# Minibinder variants against a Bacteroidales cofactor biosynthesis protein

The target is a dinitrogenase iron-molybdenum cofactor biosynthesis domain-containing protein from Bacteroidales: MIIAISIDKEDNLDQPVSENFGRSQWFCLYNTDTKIVRFIENIAGAAKQNAGIKTINFLLELNVDIVVSGRFGTIATVLLREKNIQIIIPQKTKILSEIINQLKNQKL

The starting design is an 80-residue minibinder: SLTEEQMERRFRRGLLAAIRILKKRGGNPTLEEVYYLYDEISDDEIPIPPEQLAVAGRYARMFKKMTVDEIQAYLERAEQ

The two are predicted to dock like this:
Amino acid sequence: MIIAISIDKEDNLDQPVSENFGRSQWFCLYNTDTKIVRFIENIAGAAKQNAGIKTINFLLELNVDIVVSGRFGTIATVLLREKNIQIIIPQKTKILSEIINQLKNQKL
Amino acid sequence: SLTEEQMERRFRRGLLAAIRILKKRGGNPTLEEVYYLYDEISDDEIPIPPEQLAVAGRYARMFKKMTVDEIQAYLERAEQ
């Protein structure tokens, strides 16, 4: 599975997940099969219009199965669900490194 | 908390508002543009209730076969 975690800074493991799924500047991608973690810039997040929809299309091109963010809108939730992308909103901790560790231990 | 009927009415009104805002800007909006603006302007409850997601999902399925102009006309009739 490929899990995308919305974030706003490149390569900072202590940052919180972004509260703005569609306009987050970066995603941290975690591949559960290879255990590889990498950072990818969300070019769609800088769009003047329709950033949320463009970000969904970006994630589809990356074959993302699960997206993690602090907040999702009603339409974004419906569209992600229709595309078979699961959403996760962290409840206890929002720190990227802790979320990655939970994902590595399959404790989400 | 809202009833399902109240959630449906609020969803319809929010979509209609998004369509009208985009058309006032002189455009011929796409459904994707309408949907994005709905998420920006709505005061929907967070976390989003399952009933609200079900309402939104039903309309999204119906609207796949419609133009934005047809959607607007449908929503305006429903406000009668």
């Amino acid at each position: 599975m490929i899990i995308a975690i919305s974030i706003d800074k490149e390569d900072n493991l202590d940052q919180p997940v972004s509260e703005n799924f569609g306009r987050s500047q970066w995603f941290c991608l975690y591949n559960t099969d290879t255990k590889i973690v990498r950072f990818i810039e969300n070019i769609a997040g800088a769009a003047k219009q329709n950033a949320g929809i463009k970000t969904i299309n970006f994630l589809l091109e990356l074959n993302v199965d699960i997206v993690v963010s602090g907040r999702f809108g009603t339409i974004a939730t419906v569209l992600l669900r229709e595309k078979n992308i699961q959403i996760i909103i962290p409840q206890k901790t929002k720190i990227l490194s802790e979320i990655i560790n939970q994902l590595k231990n399959q404790k989400l | 908390s809202l009833t399902e009927e109240q959630m449906e009415r609020r969803f319809r009104r929010g979509l209609l508002a998004a369509i009208r805002i985009l058309k006032k800007r002189g455009g011929n909006p796409t459904l994707e543009e309408v949907y994005y603006l709905y998420d920006e302007i709505s005061d929907d409850e967070i976390p989003i209730p399952p009933e609200q997601l079900a309402v939104a999902g039903r309309y999204a399925r119906m609207f796949k076969k419609m133009t934005v102009d047809e959607i607007q006309a449908y929503l305006e009739r429903a406000e009668q």

The site centres on the target's Gly73, Thr74, Ile75 and Ala76, where a loop runs into a helix. That helix continues past target Val78 to Glu82, and target Arg23, Ile53 and Arg71 also meet the binder. Three binder helices and a loop cover this surface. All structures and outcomes here are computed, and none is measured.

Design 1. Problem: The binder's Glu33 grazes target Gln49 and Asn50, and its Lys64 forms a salt bridge with target Glu82. Assume arginine in place of Glu33 and glycine in place of Lys64. Is binding predicted to drop? Solution: Yes, it is, so the start remains the running best. No reliable pose emerges to show why, though glycine cannot form the bridge and may loosen the third helix.

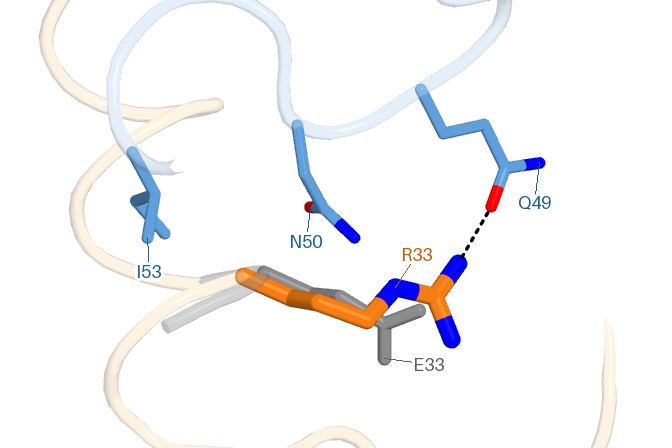
Arginine in place of Glu33 near target Gln49, Asn50 and Ile53, with the old side chain gray, the new one orange and target residues blue. Only one of the repeated predictions is pictured each time, with dashes for its possible hydrogen bonds; the text counts only contacts that most of the models share.

Design 2. Problem: Asp39 hydrogen-bonds to the backbone of target Thr74, Ile75 and Ala76, while Ile48 rests on target Gly73 and Thr74. Does phenylalanine in place of Asp39, with threonine in place of Ile48, qualify as an improvement? Solution: It doesn't; predicted binding goes down. The pose is uncertain, but aspartate suits the exposed backbone NH groups at the start of a helix, and phenylalanine cannot replace those bonds.

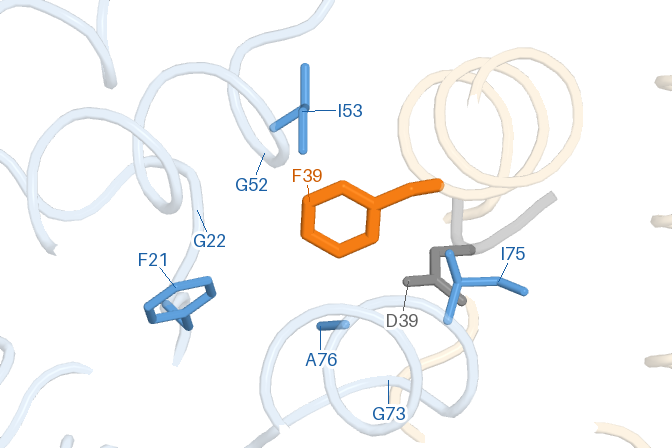
Phenylalanine in place of Asp39, near target Gly73, Ile75 and Ala76.

Design 3. Problem: Tyr35 lies against target Ile75, one helical turn from the backbone-binding Asp39. Does isoleucine in place of Tyr35, with leucine in place of Asp39, beat the running best? Solution: No, it is predicted to be a far poorer binder. Again there is no dependable pose. Leucine resembles aspartate in shape but lacks its hydrogen-bonding oxygens, which plausibly contributes.

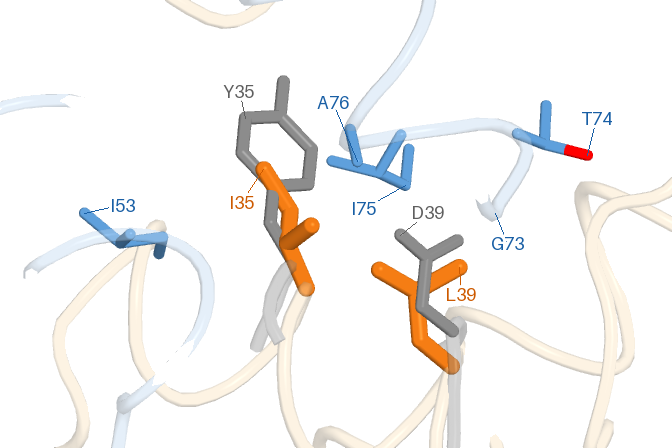
Leucine in place of Asp39 and isoleucine in place of Tyr35, laid onto the earlier design's pose near target Thr74, Ile75 and Ala76.

Design 4. Problem: Glu45, in the loop, has no lasting target contact, and Ala60, in the third helix, just reaches target Val78 and Glu82. Does proline in place of Glu45, with methionine in place of Ala60, make the association less stable? Solution: No, it is predicted to become far more stable, and both substitutions carry forward. Met60 settles against target Ile75, Val78 and Leu79, probably filling hydrophobic space that alanine leaves empty. Pro45 makes no steady contact but may stiffen the loop, where Asp44 gains a bond to the target's Thr74 backbone and Ile46 reaches target Ile89. The Lys64 salt bridge is lost.

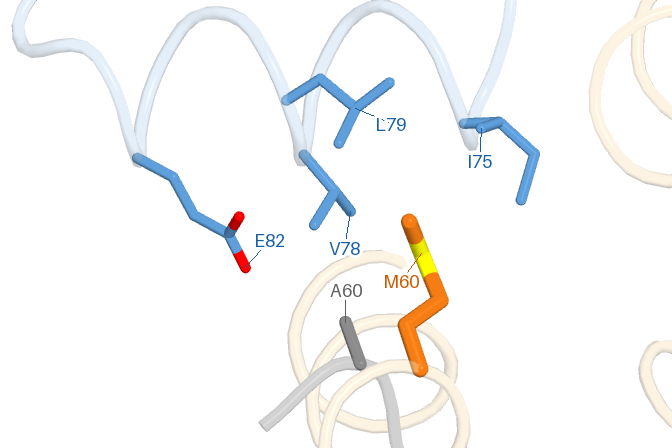
Methionine in place of Ala60, near target Ile75, Val78, Leu79 and Glu82.

Design 5. Problem: Tyr38 presses on target Ile75, and Gln52 hydrogen-bonds to target Thr74. Suppose we have methionine in place of Tyr38 and arginine in place of Gln52. Is binding expected to fall? Solution: Yes, it is expected to fall. Both new residues only skim the old partners, and that looser fit likely outweighs a contact gained between Tyr36 and target Gly52.

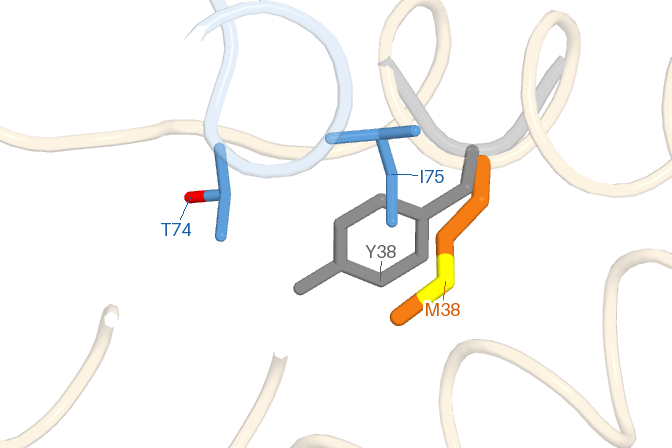
Methionine in place of Tyr38, beside target Thr74 and Ile75.

Design 6. Problem: Phe11 touches target Ile75, and Leu53 covers target Thr74, Thr77 and Val78. If only improvements count, does isoleucine in place of Phe11, with histidine in place of Leu53, qualify? Solution: It doesn't; modelled binding declines. Ile11 loses touch with the target, His53 trades target Thr74 for Arg81, and the loop's two recently gained contacts disappear. Thinner packing at the centre of the site may be responsible.

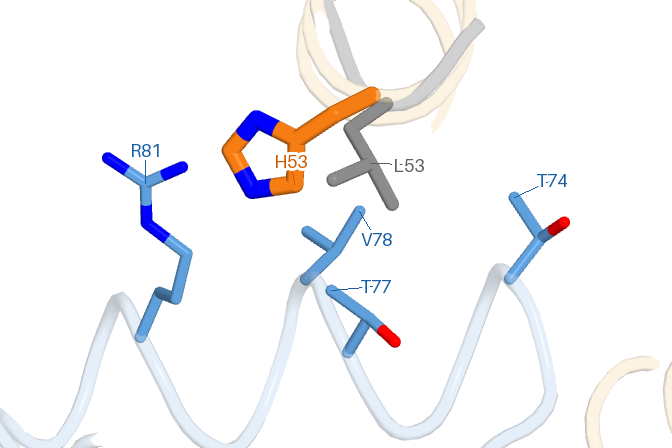
Histidine in place of Leu53, near target Thr74, Thr77, Val78 and Arg81.

Design 7. Problem: Phe11 meets target Ile75, and Ile48 meets target Gly73 and Thr74. Is the binder better with histidine in place of Phe11 and valine in place of Ile48? Solution: No, it is predicted to be on par, and neither substitution is kept. His11 only brushes target Ile75, while Val48 still holds against target Thr74. Modest trimming of these contacts seems tolerable.

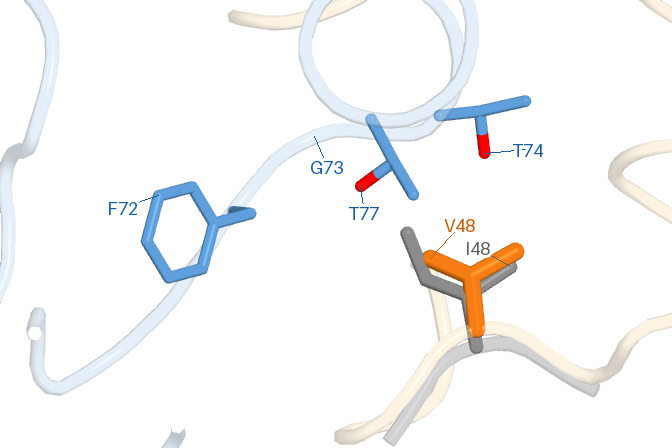
Valine in place of Ile48, near target Phe72, Gly73, Thr74 and Thr77.

Design 8. Problem: Phe11 and Asp39 both touch target Ile75, and Asp39 also bonds to the backbone there. Does tryptophan in place of Phe11, with serine in place of Asp39, destabilize the complex? Solution: Yes, its predicted stability falls sharply. Both new residues make only glancing contact, and Ile46 leaves target Ile89, although the Lys64 bridge returns. Serine is probably too short to reproduce aspartate's bonds, but tryptophan may share the blame.

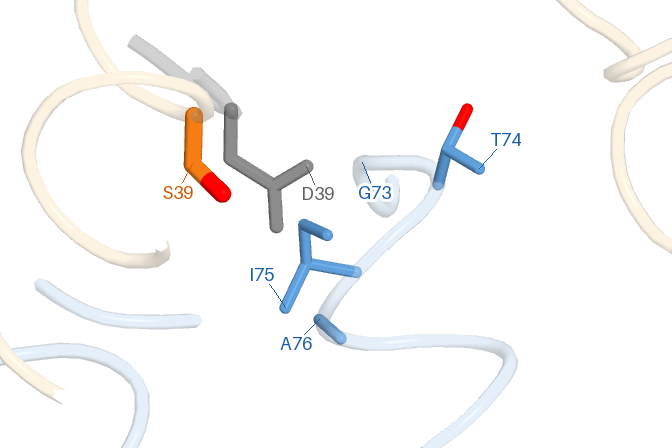
Serine in place of Asp39, near target Gly73, Thr74, Ile75 and Ala76.

Design 9. Problem: Tyr36 hydrogen-bonds to target Arg23 and lies on target Asn50 and Ala51, while Gly57 hardly reaches target Val78. With serine in place of Tyr36 and alanine in place of Gly57, is binding predicted to drop? Solution: No, it is predicted to rise, and both join the running best. Ser36 keeps only target Asn50, while Ala57 sits against target Val78. Alanine's methyl group may add packing and steady the helix, though the two substitutions' effects cannot be separated.

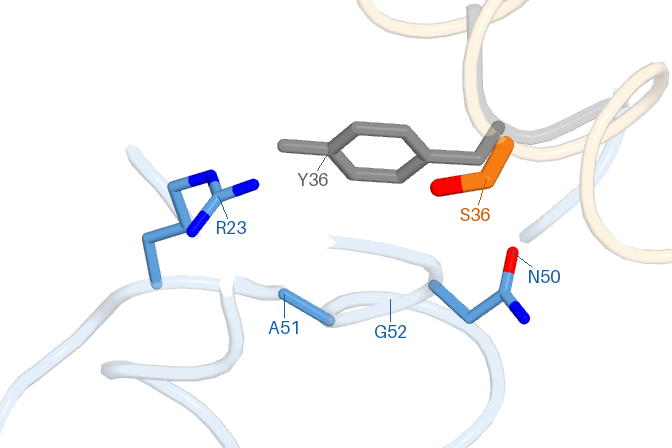
Serine in place of Tyr36, near target Arg23, Asn50, Ala51 and Gly52.

Design 10. Problem: Tyr35 leans on target Ile75, and Ile46 on target Arg71 and Ile89. Does aspartate in place of each make the cut as an improvement? Solution: It doesn't; computed binding weakens. Asp46 gains a salt bridge with target Arg71 and Asp35 still touches target Ile75, but Glu33 and Asp44 each lose a hydrogen bond. Putting a charge against that hydrophobic isoleucine may cost more than the bridge returns.

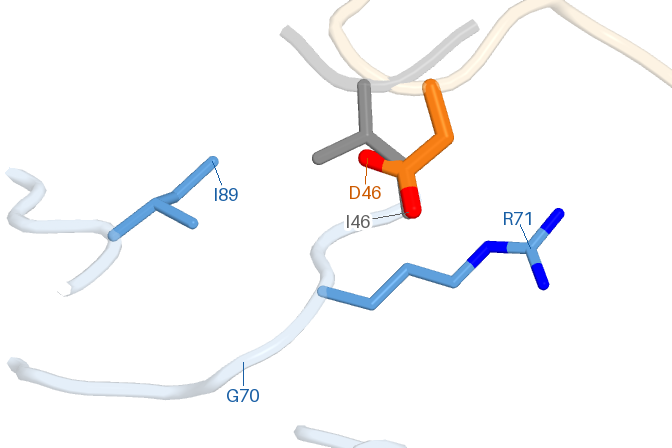
Aspartate in place of Ile46, near target Gly70, Arg71 and Ile89.

Design 11. Problem: Ser42 grazes target Arg71, and Ala57 contacts target Val78. Does glutamate in place of Ser42, with tryptophan in place of Ala57, outdo the running best? Solution: No, the two are predicted to bind about equally, so the running best stands. Glu42 has no stable contact. Trp57 keeps target Val78 and adds packing and a hydrogen bond with target Glu82, but the contacts don't explain why this brings no gain.

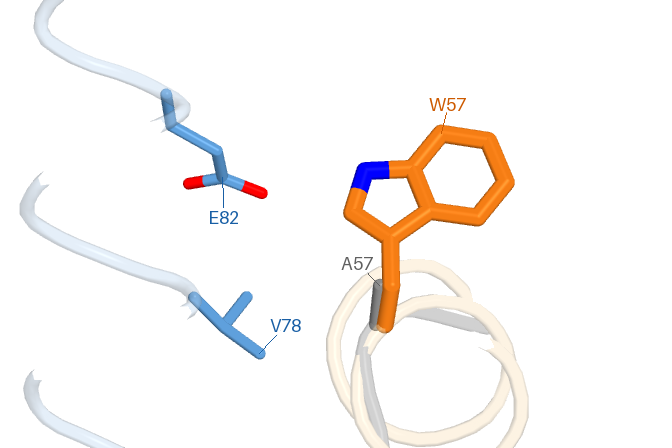
Tryptophan in place of Ala57, beside target Val78 and Glu82.

Design 12. Problem: Gly27 has no regular target partner, and Gln52 hydrogen-bonds to target Thr74. Does lysine in place of Gly27, with phenylalanine in place of Gln52, loosen the association? Solution: No, predicted stability is about the same, and neither is carried forward. Lys27 stays unengaged, and Phe52 lies against target Thr74. That packing may offset the lost bond and the contacts lost at Glu33, Asp44 and Ile46.

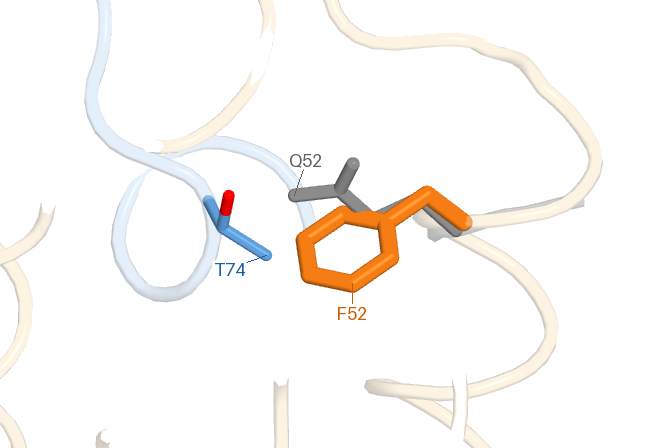
Phenylalanine in place of Gln52, beside target Thr74.

Design 13. Problem: Phe11 rests on target Ile75, and Glu40 forms a salt bridge with target Arg23. Assume serine in place of Phe11 and arginine in place of Glu40. Does predicted binding drop? Solution: Yes, it drops in the prediction. Neither new residue holds a contact, and Glu33, Asp44 and Ile46 each lose one. Lost packing and a positive charge near target Arg23 could both contribute.

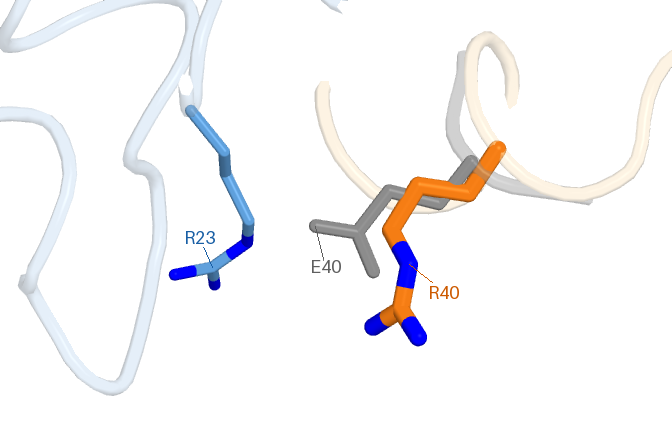
Arginine in place of Glu40, with target Arg23.

Design 14. Problem: Ile48 covers target Gly73 and Thr74, and Met60 spans target Ile75, Val78 and Leu79. Does serine in place of Ile48, with tyrosine in place of Met60, count as an improvement? Solution: It doesn't; predicted binding is far weaker. Ser48 hydrogen-bonds to target Thr74, while Tyr60 exchanges target Ile75 for Glu82. Arg61 gains a salt bridge with target Glu82, but Glu33, Asp44 and Ile46 lose contacts. The new polar interactions apparently cannot replace well-fitted hydrophobic ones.

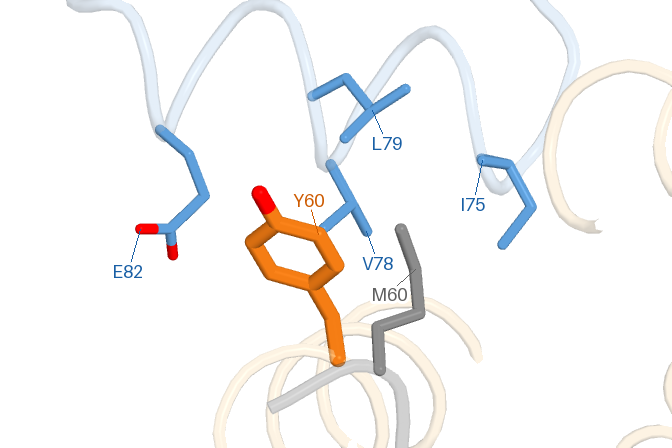
Tyrosine in place of Met60, near target Ile75, Val78, Leu79 and Glu82.

Design 15. Problem: Tyr35 contacts target Ile75, and Ile48 contacts target Gly73 and Thr74. Is the version with glutamate in place of Tyr35 and serine in place of Ile48 the better binder? Solution: No, it is predicted to be poorer. Glu35 stays on target Ile75 and Ser48 bonds to target Thr74, while Asp44 and Ile46 each lose a contact. This central surface probably prefers a less polar covering.

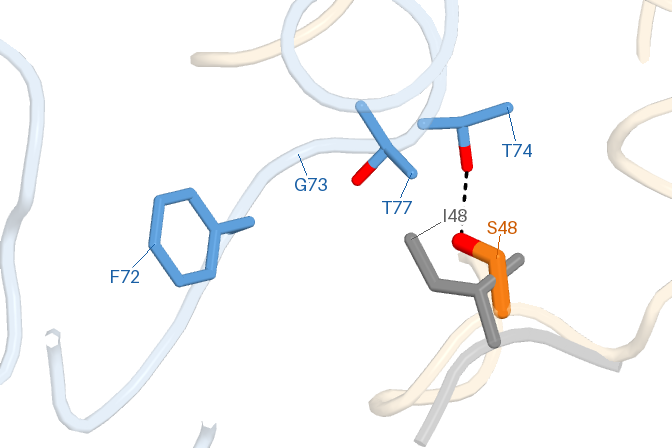
Serine in place of Ile48, near target Phe72, Gly73, Thr74 and Thr77.

Design 16. Problem: Ile46 lies against target Arg71 and Ile89, while Pro50 makes no consistent contact. Does asparagine in place of Ile46, with glutamate in place of Pro50, make the complex less stable? Solution: No, it is modelled as more stable and becomes the running best. Asn46 keeps target Arg71 and bonds to the backbone of target Gly70, and Glu50 forms a salt bridge with target Arg81. Both pair with polar groups flanking the centre, so either could drive the gain.

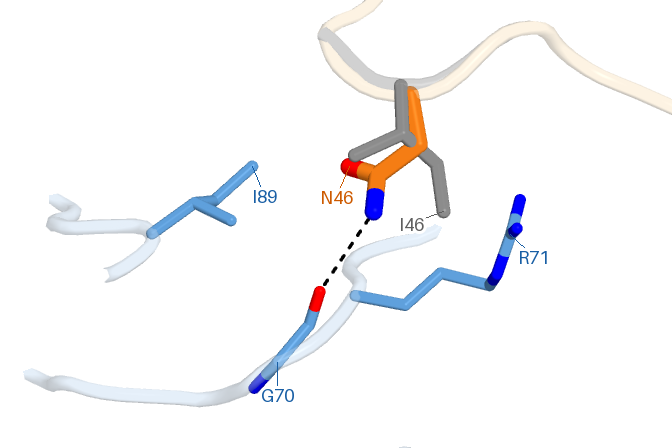
Asparagine in place of Ile46, near target Gly70, Arg71 and Ile89.

Design 17. Problem: Asp44 hydrogen-bonds to target Arg71 and to both the backbone and side chain of target Thr74, while Leu53 touches target Thr74 and Thr77. Given glutamate in place of Asp44 and phenylalanine in place of Leu53, is binding expected to weaken? Solution: Yes, weaker binding is expected. Phe53 additionally reaches target Val78 and Arg81, but Glu44 bonds only to the side chain of target Thr74. Glutamate's extra length may spoil the loop's geometry.

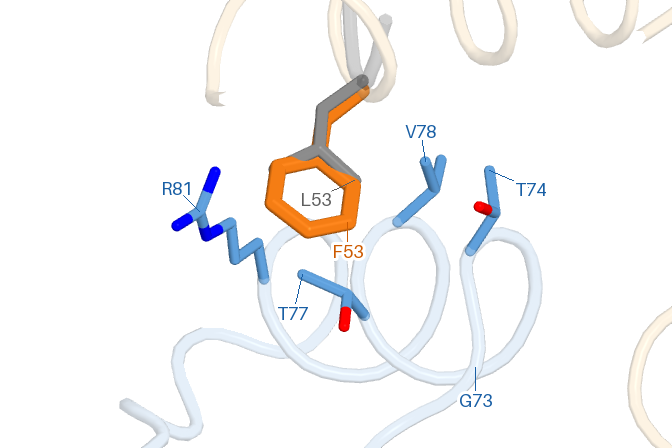
Phenylalanine in place of Leu53, near target Thr74, Thr77, Val78 and Arg81.

Design 18. Problem: Glu40 pairs with target Arg23, and Asp44 bonds to target Arg71 and Thr74. Does tryptophan in place of Glu40, with histidine in place of Asp44, qualify as a step up? Solution: It doesn't; predicted binding goes down. Trp40 lies across target Arg23, Lys48 and Gln49, His44 only skims the old partners, and Asn46 loses its bond to target Gly70. The missing salt bridge and loop bonds likely outweigh contacts gained by Glu32, Tyr35 and Ser36.

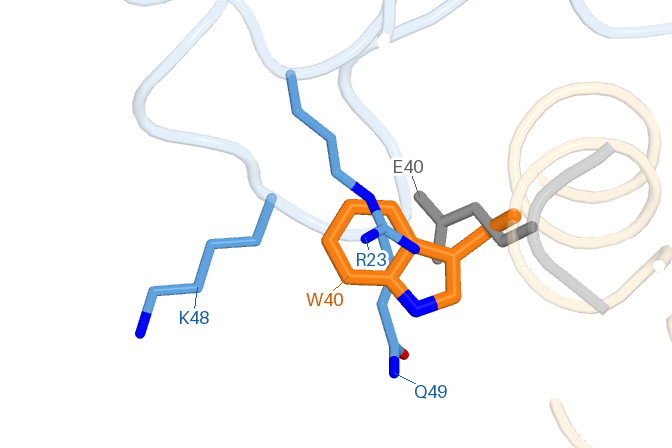
Tryptophan in place of Glu40, near target Arg23, Lys48 and Gln49.

Design 19. Problem: Asn46 engages target Gly70 and Arg71, and Ala57 touches target Val78. Does proline in place of Asn46, with serine in place of Ala57, surpass the running best? Solution: No, it is predicted to bind less well. Pro46 touches only target Ile89, and Ser57 stays against target Val78. Proline cannot donate asparagine's hydrogen bond, and serine favors helices less than alanine does, so both may matter.

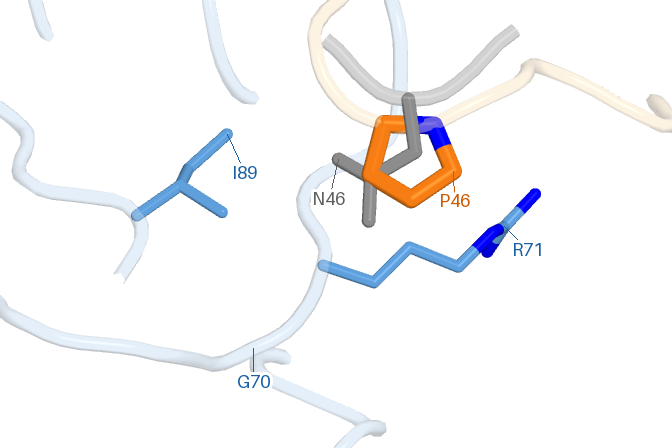
Proline in place of Asn46, near target Gly70, Arg71 and Ile89.

The overall best is design 16, which is predicted to bind far better than the start. It carries Ser36, Pro45, Asn46, Glu50, Ala57 and Met60.

Its sequence is: SLTEEQMERRFRRGLLAAIRILKKRGGNPTLEEVYSLYDEISDDPNPIPEEQLAVAARYMRMFKKMTVDEIQAYLERAEQ

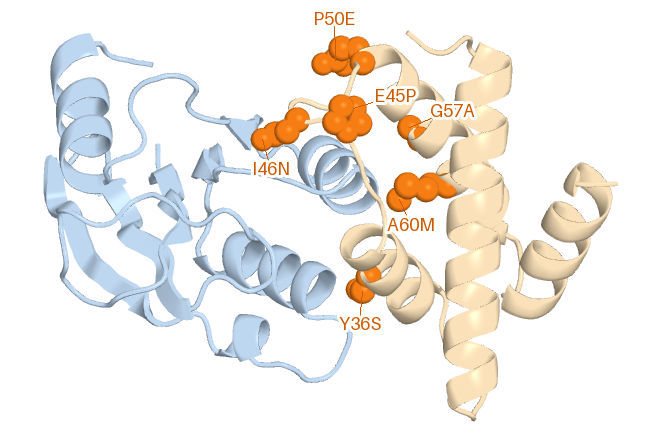
The whole final complex, with the target pale blue, the binder pale orange and side chains that differ from the start as orange spheres.

What does this target want from a binder? The substitutions come in pairs, so preferences at single positions are inferences. The predictions favor short acidic side chains where the target's helix begins, with Asp39 bonding to the backbone of target Thr74, Ile75 and Ala76, and Asp44 holding target Arg71 and Thr74. Around them, they favor hydrophobic cover: a flexible methionine at binder position 60 across target Ile75, Val78 and Leu79, tyrosines at 35 and 38, isoleucine or valine at 48, and leucine at 53. Alanine suffices at 57, while position 11 appears to tolerate histidine and position 52 phenylalanine.

Farther out, the predictions favor matched polar partners, with Glu40 facing target Arg23, Glu50 facing target Arg81, and Asn46 meeting the backbone of target Gly70. They disfavor designs that replace either central aspartate, put a negative charge at binder position 35, make 48 polar or put tyrosine at 60. Extra contacts elsewhere are not predicted to make up for disturbing the centre.